Interface edits in an antibody Fv designed against a wheat pentacotripeptide-repeat protein

The chemical problem at this site was one of mixed charge. A largely helical surface offered an acidic patch and a basic patch, interspersed with hydrophobic side chains, and a binder had to accommodate them all at once. The target was the pentacotripeptide-repeat region of a PRORP domain-containing protein from Triticum aestivum. All structures and effects on binding described here came from computational prediction, not laboratory measurement.

Target sequence: MFCEADRLFSEMVERGLEPNEVTYPILIHSLSKRGMMEDELHMFDGMREKGVKVTVYPYNSLINGCYKHDDLDRAMGFLDEMAEIGVTLNVASYCPVPWNSIERWMRRVAKWT

Starting Fv: VH: EVQLLESGGGLVQPGGSLRLSCAASGFSLRYYAMSWVRQAPGKGLEWVSAIEDLGLNTYYADSVKGRFTISRDNSKNTLYLQMNSLRDEDTAVYYCAKIRNRSGSYIMDDWGQGTLVTVSS VL: DIQMTQSPSSLSASVGDRVTITCQASQDIEDELNWYQQRPGKAPKLLIFEASRLQTGVPSRFSGSGSGTDFTFTISSLQPEDIATYYCQQSESLPFTFGQGTKLEIK

Computed backbone of the complex, before any changes:
Amino acid sequence: MFCEADRLFSEMVERGLEPNEVTYPILIHSLSKRGMMEDELHMFDGMREKGVKVTVYPYNSLINGCYKHDDLDRAMGFLDEMAEIGVTLNVASYCPVPWNSIERWMRRVAKWT
Amino acid sequence: EVQLLESGGGLVQPGGSLRLSCAASGFSLRYYAMSWVRQAPGKGLEWVSAIEDLGLNTYYADSVKGRFTISRDNSKNTLYLQMNSLRDEDTAVYYCAKIRNRSGSYIMDDWGQGTLVTVSS
Amino acid sequence: DIQMTQSPSSLSASVGDRVTITCQASQDIEDELNWYQQRPGKAPKLLIFEASRLQTGVPSRFSGSGSGTDFTFTISSLQPEDIATYYCQQSESLPFTFGQGTKLEIK
């Protein structure tokens, strides 16, 4: 159940704002700052489903949230997902993840793709 | 509690088709790559197929390429395997498994109970 | 494709015995080797990942070691509930491949 994500999206629409590449990151960032990772992901998936361009910044937000909740497996999963859709990582993408995990991931991601 | 439940197996003639489902509960498929692994009666385990978390990249064993299609519906928390042009050698118990990315290692850590597919005249 | 060869194919041992199963990869797989237990009529269960790391909830009598091409799985003190077939599996590259299995029985 994604009550806060749905509430924020509805409020945006009621105020006459278009769901686009400017408005989605604002809502995603708001949810991220509040530690609401499931709502954040729901909003992010909605953005993707509407065909809005996906950049590295929503992913960095999700990865940081995973790290803060001690969920390294999910953080690694978002790195894989970025590779799946072709979003280029930056330093912020892997900064919260332990270096040995990044090193191992870099060696192995090419074997899938 | 993490659970995976396969269904859709049965008896089918060579050249026939079946669609297997794997319903997940206790976790969200959205976060994980998924795999199908099969085991012929009295035989060992054979990897069949894998799919990444968004379903954009899929992978197949050579023995099933062009005949099987893996897919997922994350909104239904369900993994699928469409099997076409079935052959006698496809007879097996089919398991779905969750793939965890543990610090850069890909690990099939939770498995379903399996569903039996029998291909026989 | 990476071939995985297990030894022995079957094994009989007594409760309390130390049991050792080996697995050899046809090429260097670093530590990307997993061990599964499959009890009769049941799904495989992950015991060991990354050659030597114990999966959560798995008893400490199970252990693994090795790197590169040669790997060992050990049960330090065999229990009656350990009757199963054991598989090694490499996750270095697709296709994932399994050893042929080792059937473990109690004397």

Binder residues carry the prefix H: (heavy chain) or L: (light chain) and are numbered sequentially along each chain; target residues have no prefix. Each mutant was made from, and compared with, the current lead, initially the starting Fv.

(1) The predicted effect of H:Y31D, H:D53E and L:D31S together was weaker binding. In CDR-H1, H:Y31 had lain against E38, L41, R74 and F78 and hydrogen-bonded to E38 and R74; aspartate offered only a salt bridge to R74. H:E53 remained among acidic residues, and L:S31 gave up the salt bridges to R104 and R108. Lost aromatic packing and lost charge pairing were both plausible causes, and the edits were dropped.

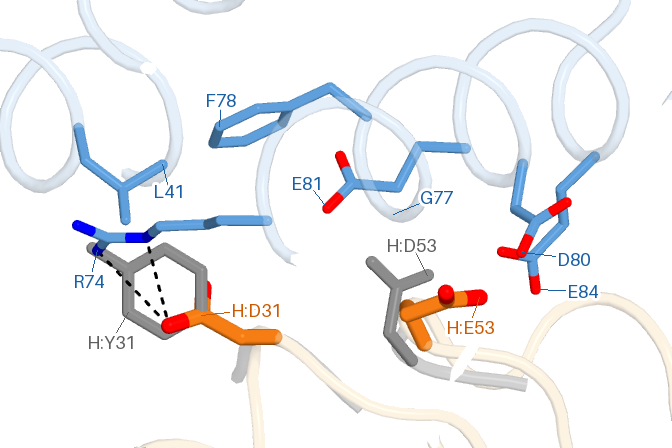
H:Y31D and H:D53E near L41, R74, F78, E81 and E84, with old side chains gray, new ones orange and target residues blue. Only one of the repeated predictions is pictured each time, with dashes for its possible hydrogen bonds; a bond that most other predictions lack is treated as absent in the text.

(2) Against the current lead, the H:R100Q mutant lost heavily on predicted affinity. The CDR-H3 arginine had rested on D73 and formed a salt bridge with it, which neutral glutamine could not do. The mutant could not be placed reliably on the target, so it was unclear whether removing arginine or introducing glutamine mattered more.

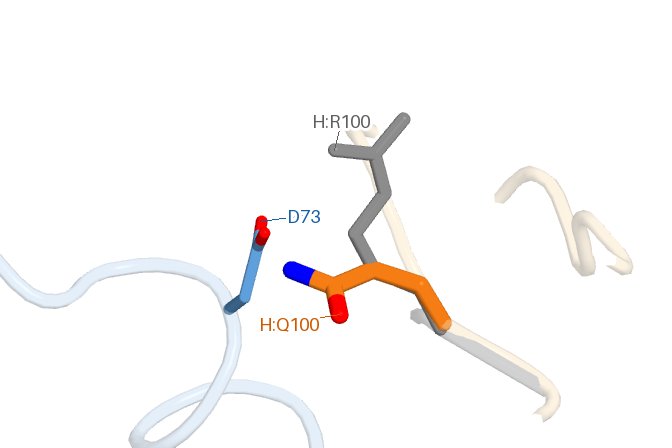
H:R100Q beside D73, with the mutant overlaid on the earlier design's pose.

(3) The computed outcome of H:Y31D, H:S105P and L:E92D was a large loss of binding. The edits removed the aromatic ring at L41 and F78, replaced a CDR-H3 serine hydrogen-bonded to R104 with rigid proline, and shortened the CDR-L3 acid paired with R108 and K111. No dependable complex emerged, and the loss could not be assigned to one edit.

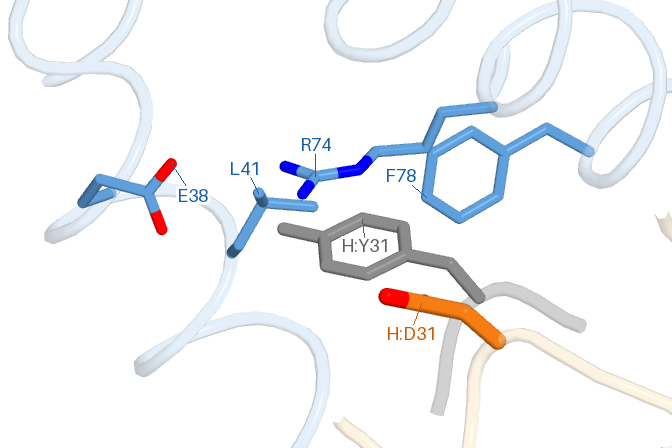
H:Y31D with E38, L41, R74 and F78.

(4) H:D53Y, H:L56P and L:E50D were expected to make binding much weaker. In CDR-H2, H:D53 had sat near the like charges of E81 and E84, while H:L56 contacted E84 and I85 and made a backbone hydrogen bond to E84. L:E50 only grazed R104. Proline lacks a backbone NH and may have disrupted the grip on E84, but the binding mode was too uncertain to tell.

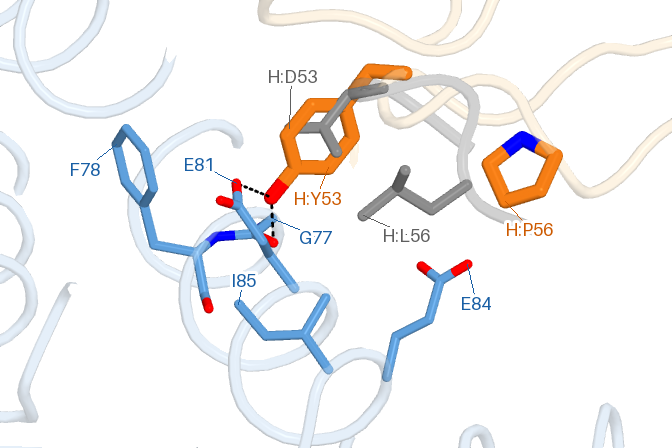
H:D53Y and H:L56P near F78, E81, E84 and I85.

(5) The mutant combining H:L56I, H:R100S and L:E92D beat the current lead on predicted affinity, and all three edits were carried forward. H:I56 kept the backbone hydrogen bond and packing at E84, though not the contact with I85, and L:D92 still paired with R108 and K111. H:S100 made no stable contact, so the arginine's salt bridge to D73 was dispensable in this combination. New packing of H:N57 on E84 and H:Y106 on R108 may have contributed, but no edit could be credited alone.

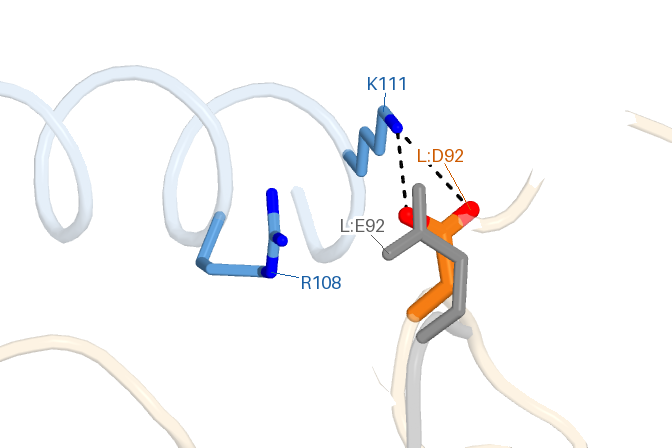
L:E92D with R108 and K111.

(6) The predicted outcome of H:R30L, H:I56V and L:D31G was a steep loss of binding. H:R30 had bridged to D45 and E81 while lying against L41, and L:D31 had paired with R104. Neither leucine nor glycine could supply those charges, and valine offered E84 less surface. The loss of charge pairing on both patches was a plausible cause, although the mutant's placement was unreliable.

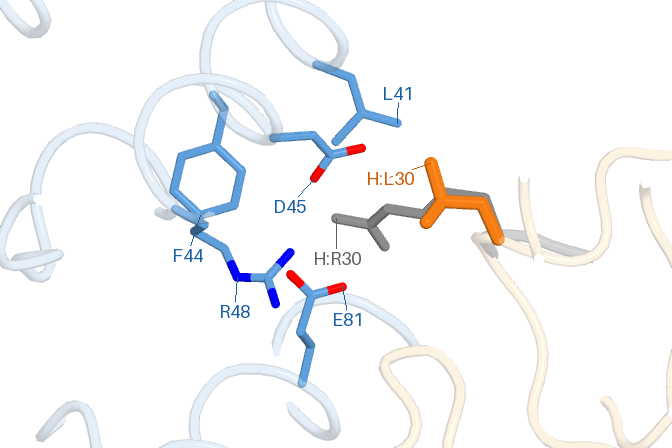
H:R30L near L41, D45, R48 and E81, with the mutant overlaid on the earlier design's pose.

(7) The modelled effect of H:G104A, L:E30Q and L:E32D was a weakening of binding. H:G104, in CDR-H3, had lightly brushed M76, S101, R104, W105 and R108; alanine instead lay against R104 and R107, with a backbone hydrogen bond to K111. L:Q30 lost the salt bridges to R107 and R108, and L:D32 switched partners from R104 and R108 to R107 and K111. H:N101 lost its hydrogen bonds to M76 and D80, and H:Y106 its bond to D80, suggesting an unfavorable shift of the loop.

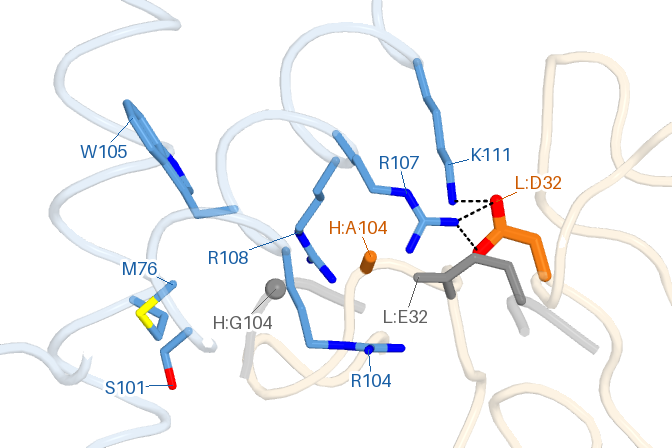
H:G104A and L:E32D near R104, R107, R108 and K111.

(8) Against the current lead, the mutant with H:R30I, H:G104P and H:S105V fell far behind on modelled affinity. Isoleucine could not pair with D45 or E81 as arginine had. Proline and valine probably stiffened a CDR-H3 segment that had only skimmed the target around R104. With no trustworthy complex, these explanations could not be separated.

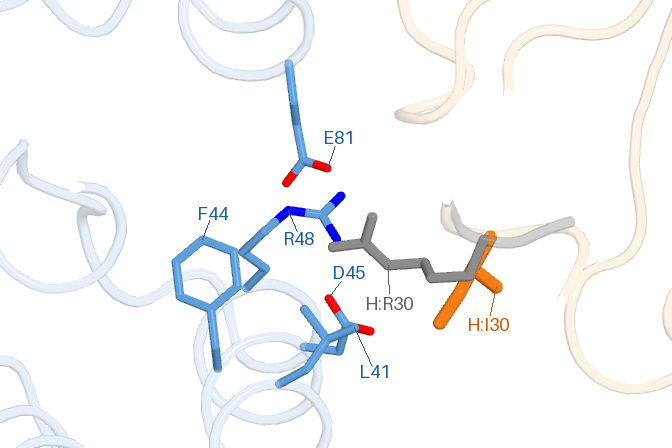
H:R30I near L41, D45, R48 and E81, with the mutant overlaid on the earlier design's pose.

(9) The computed outcome of L:E50Y alone was a large loss of binding. This CDR-L2 glutamate had made only glancing contact with R104, which hardly explained the size of the effect, and the mutant adopted no clear binding mode. The acid may have complemented the basic patch at a distance, or the ring may have been too bulky.

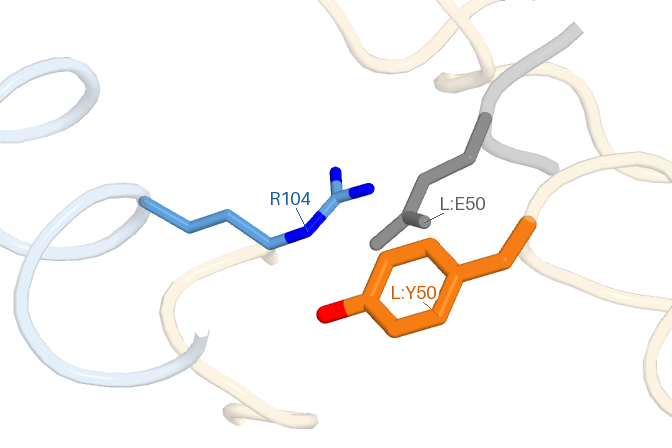
L:E50Y beside R104.

(10) H:G104T was expected to leave binding far weaker. Where glycine had made only light contacts, threonine pressed against R104 and R107. H:N101 exchanged its hydrogen bonds with M76 and D80 for bonds to D73, and H:G55 lost its backbone bond to E84. The resemblance to the alanine-containing mutant suggested that a side chain here displaced CDR-H3, at a cost that the new packing did not repay.

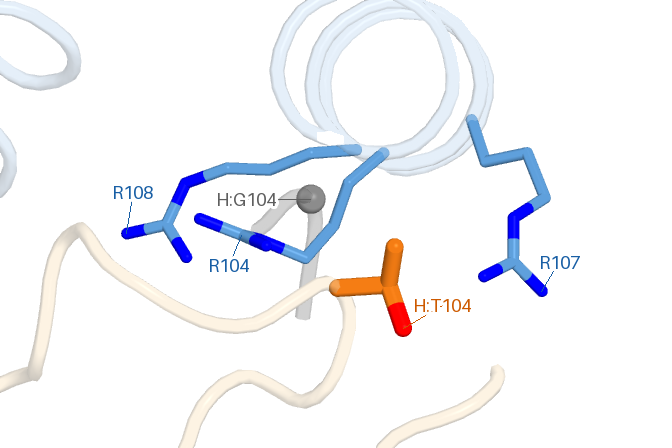
H:G104T with R104, R107 and R108, with the old binder overlaid on the new pose.

(11) The mutant bearing H:R30V, H:I56V and L:S91I trailed the current lead by a wide margin in predicted affinity, and its placement was uncertain. Valine removed the charge facing D45 and E81, the side chain at E84 shrank, and isoleucine added bulk where CDR-L3 had just reached R108. Every hydrophobic replacement of H:R30 had fared badly, although always alongside other edits.

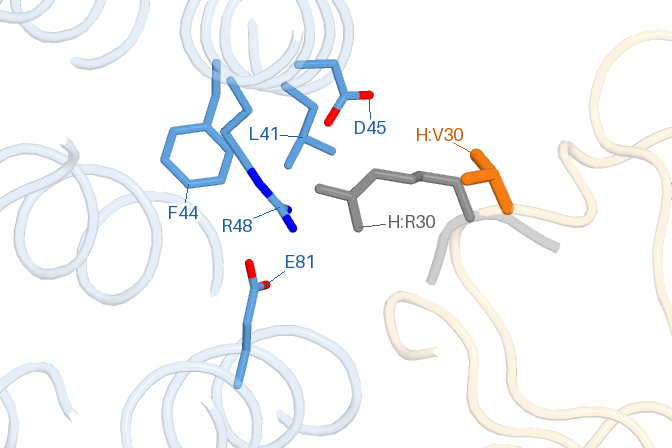
H:R30V near L41, D45, R48 and E81.

(12) The predicted outcome of H:E52L, H:M108L and L:E30Y was a gain in binding, and this mutant became the current lead. H:L52 kept the packing against E84 without the like charge of glutamate, plausibly relieving repulsion. L:Y30 traded salt bridges to R107 and R108 for packing on R107, whose flat guanidinium group can suit an aromatic neighbor. Neither residue at H:108 held a contact. H:Y32, H:S100 and H:N101 gained contacts with D73, while H:L54 and H:G55 lost backbone bonds to E84. The individual contributions were unresolved.

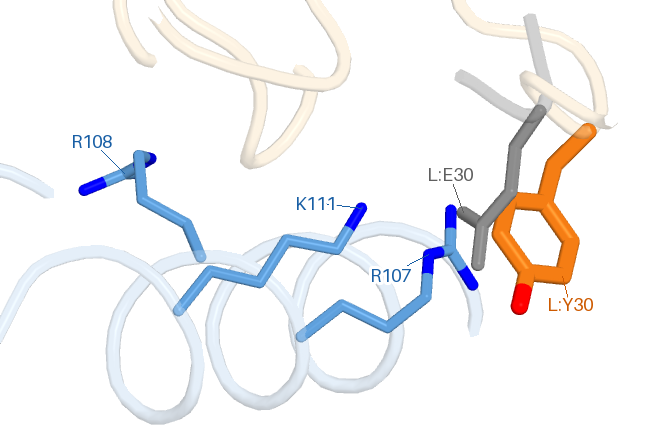
L:E30Y with R107, R108 and K111.

(13) The predicted effect of H:I107S was stronger binding, and the edit was retained. Neither isoleucine nor serine at this CDR-H3 position held a contact with the target, and H:R102 lost a backbone hydrogen bond to S101. The contacts therefore did not explain the gain; an indirect effect on loop shape was possible.

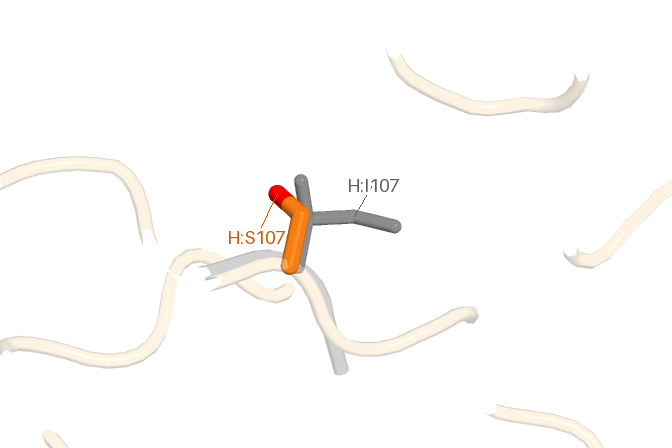
H:I107S, with no target residue close enough to be drawn.

(14) Against the current lead, the H:Y32G mutant lost badly on computed affinity. The CDR-H1 tyrosine had rested against D73, whereas glycine made no lasting contact. A new salt bridge from H:K98 to D73 did not compensate, and L:E32 no longer lay against R104. The ring probably both covered the target and supported the neighboring loops.

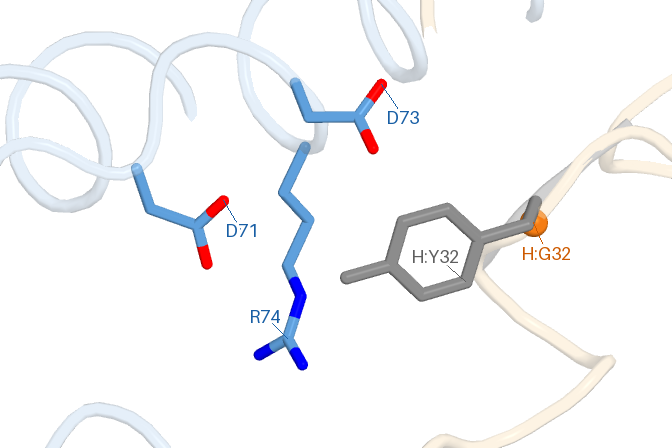
H:Y32G near D71, D73 and R74.

(15) The modelled outcome of H:Y31F, H:I56Q and H:G104R was a large loss of binding. H:F31 preserved the packing on L41, R74 and F78 but lacked the hydroxyl that had bonded to D45. H:Q56 kept the contacts with E84. H:R104 retained the backbone bond to R108, but brought bulk and positive charge toward the basic patch. H:Y32 left D73, and H:N101 again lost M76 and D80 as hydrogen-bond partners, consistent with a displaced CDR-H3.

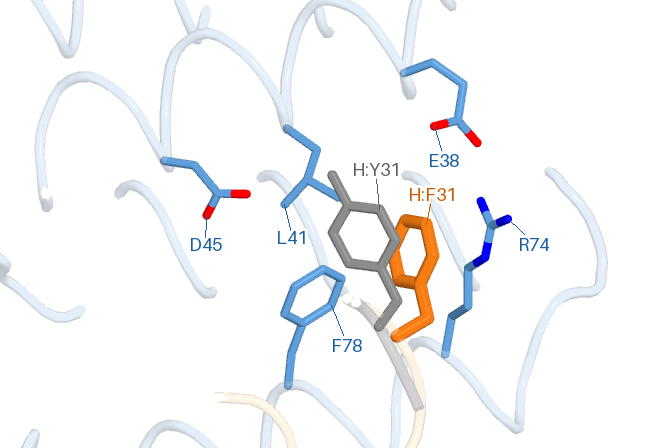
H:Y31F with E38, L41, D45, R74 and F78.

(16) H:L54I, L:Y30L and L:L94V were expected to weaken binding. H:I54 kept E81 and E84 as neighbors, exchanged R48 for I85 and gained a backbone bond to E84. L:L30 still touched R107 and L:V94 still touched W112, but with smaller side chains, and L:E32 lost its packing on R104. Reduced surface coverage may have outweighed a new salt bridge from L:D92 to R107, though the contacts gave no clear explanation.

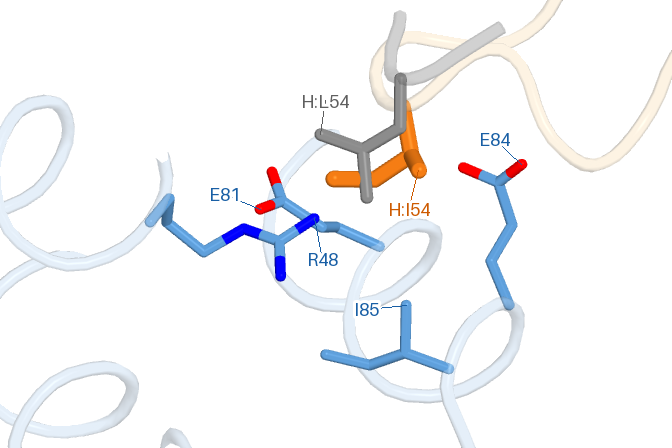
H:L54I with R48, E81, E84 and I85.

The best design overall was mutant 13, which carried H:E52L, H:L56I, H:R100S, H:I107S, H:M108L, L:E30Y and L:E92D. It was predicted to bind far better than the starting Fv, with a confidently modelled interface.

Final Fv: VH: EVQLLESGGGLVQPGGSLRLSCAASGFSLRYYAMSWVRQAPGKGLEWVSAILDLGINTYYADSVKGRFTISRDNSKNTLYLQMNSLRDEDTAVYYCAKISNRSGSYSLDDWGQGTLVTVSS VL: DIQMTQSPSSLSASVGDRVTITCQASQDIYDELNWYQQRPGKAPKLLIFEASRLQTGVPSRFSGSGSGTDFTFTISSLQPEDIATYYCQQSDSLPFTFGQGTKLEIK

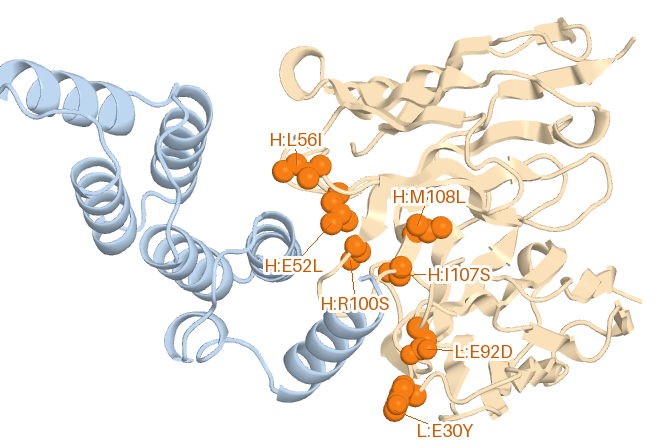
The final complex, with the target pale blue, the binder pale orange and side chains that differ from the start shown as orange spheres.

On the acidic side of the target, the predictions favored arginine at H:30 for D45 and E81, tyrosine at H:31 over L41, R74 and F78, and tyrosine at H:32 against D73. Aliphatic residues at H:52, H:54 and H:56 covered E84. In CDR-H3, H:S100 hydrogen-bonded to D73, H:N101 to M76 and D80, and H:Y106 to D80, while the backbone of H:G104 engaged R108. Serine was preferred to isoleucine at H:107, despite making no contact.

On the basic side, the predictions favored acids at L:31 and L:50 for R104, at L:32 for R107 and at L:92 for K111, with tyrosine at L:30 against R107. H:Y59, H:Y106, L:L94 and L:F96 provided hydrophobic cover for W112. Single edits argued most directly against threonine at H:104, glycine at H:32, glutamine at H:100 and tyrosine at L:50. Combined edits suggested also avoiding other side chains at H:104, hydrophobic residues at H:30, aspartate at H:31 and proline in the contacting loops.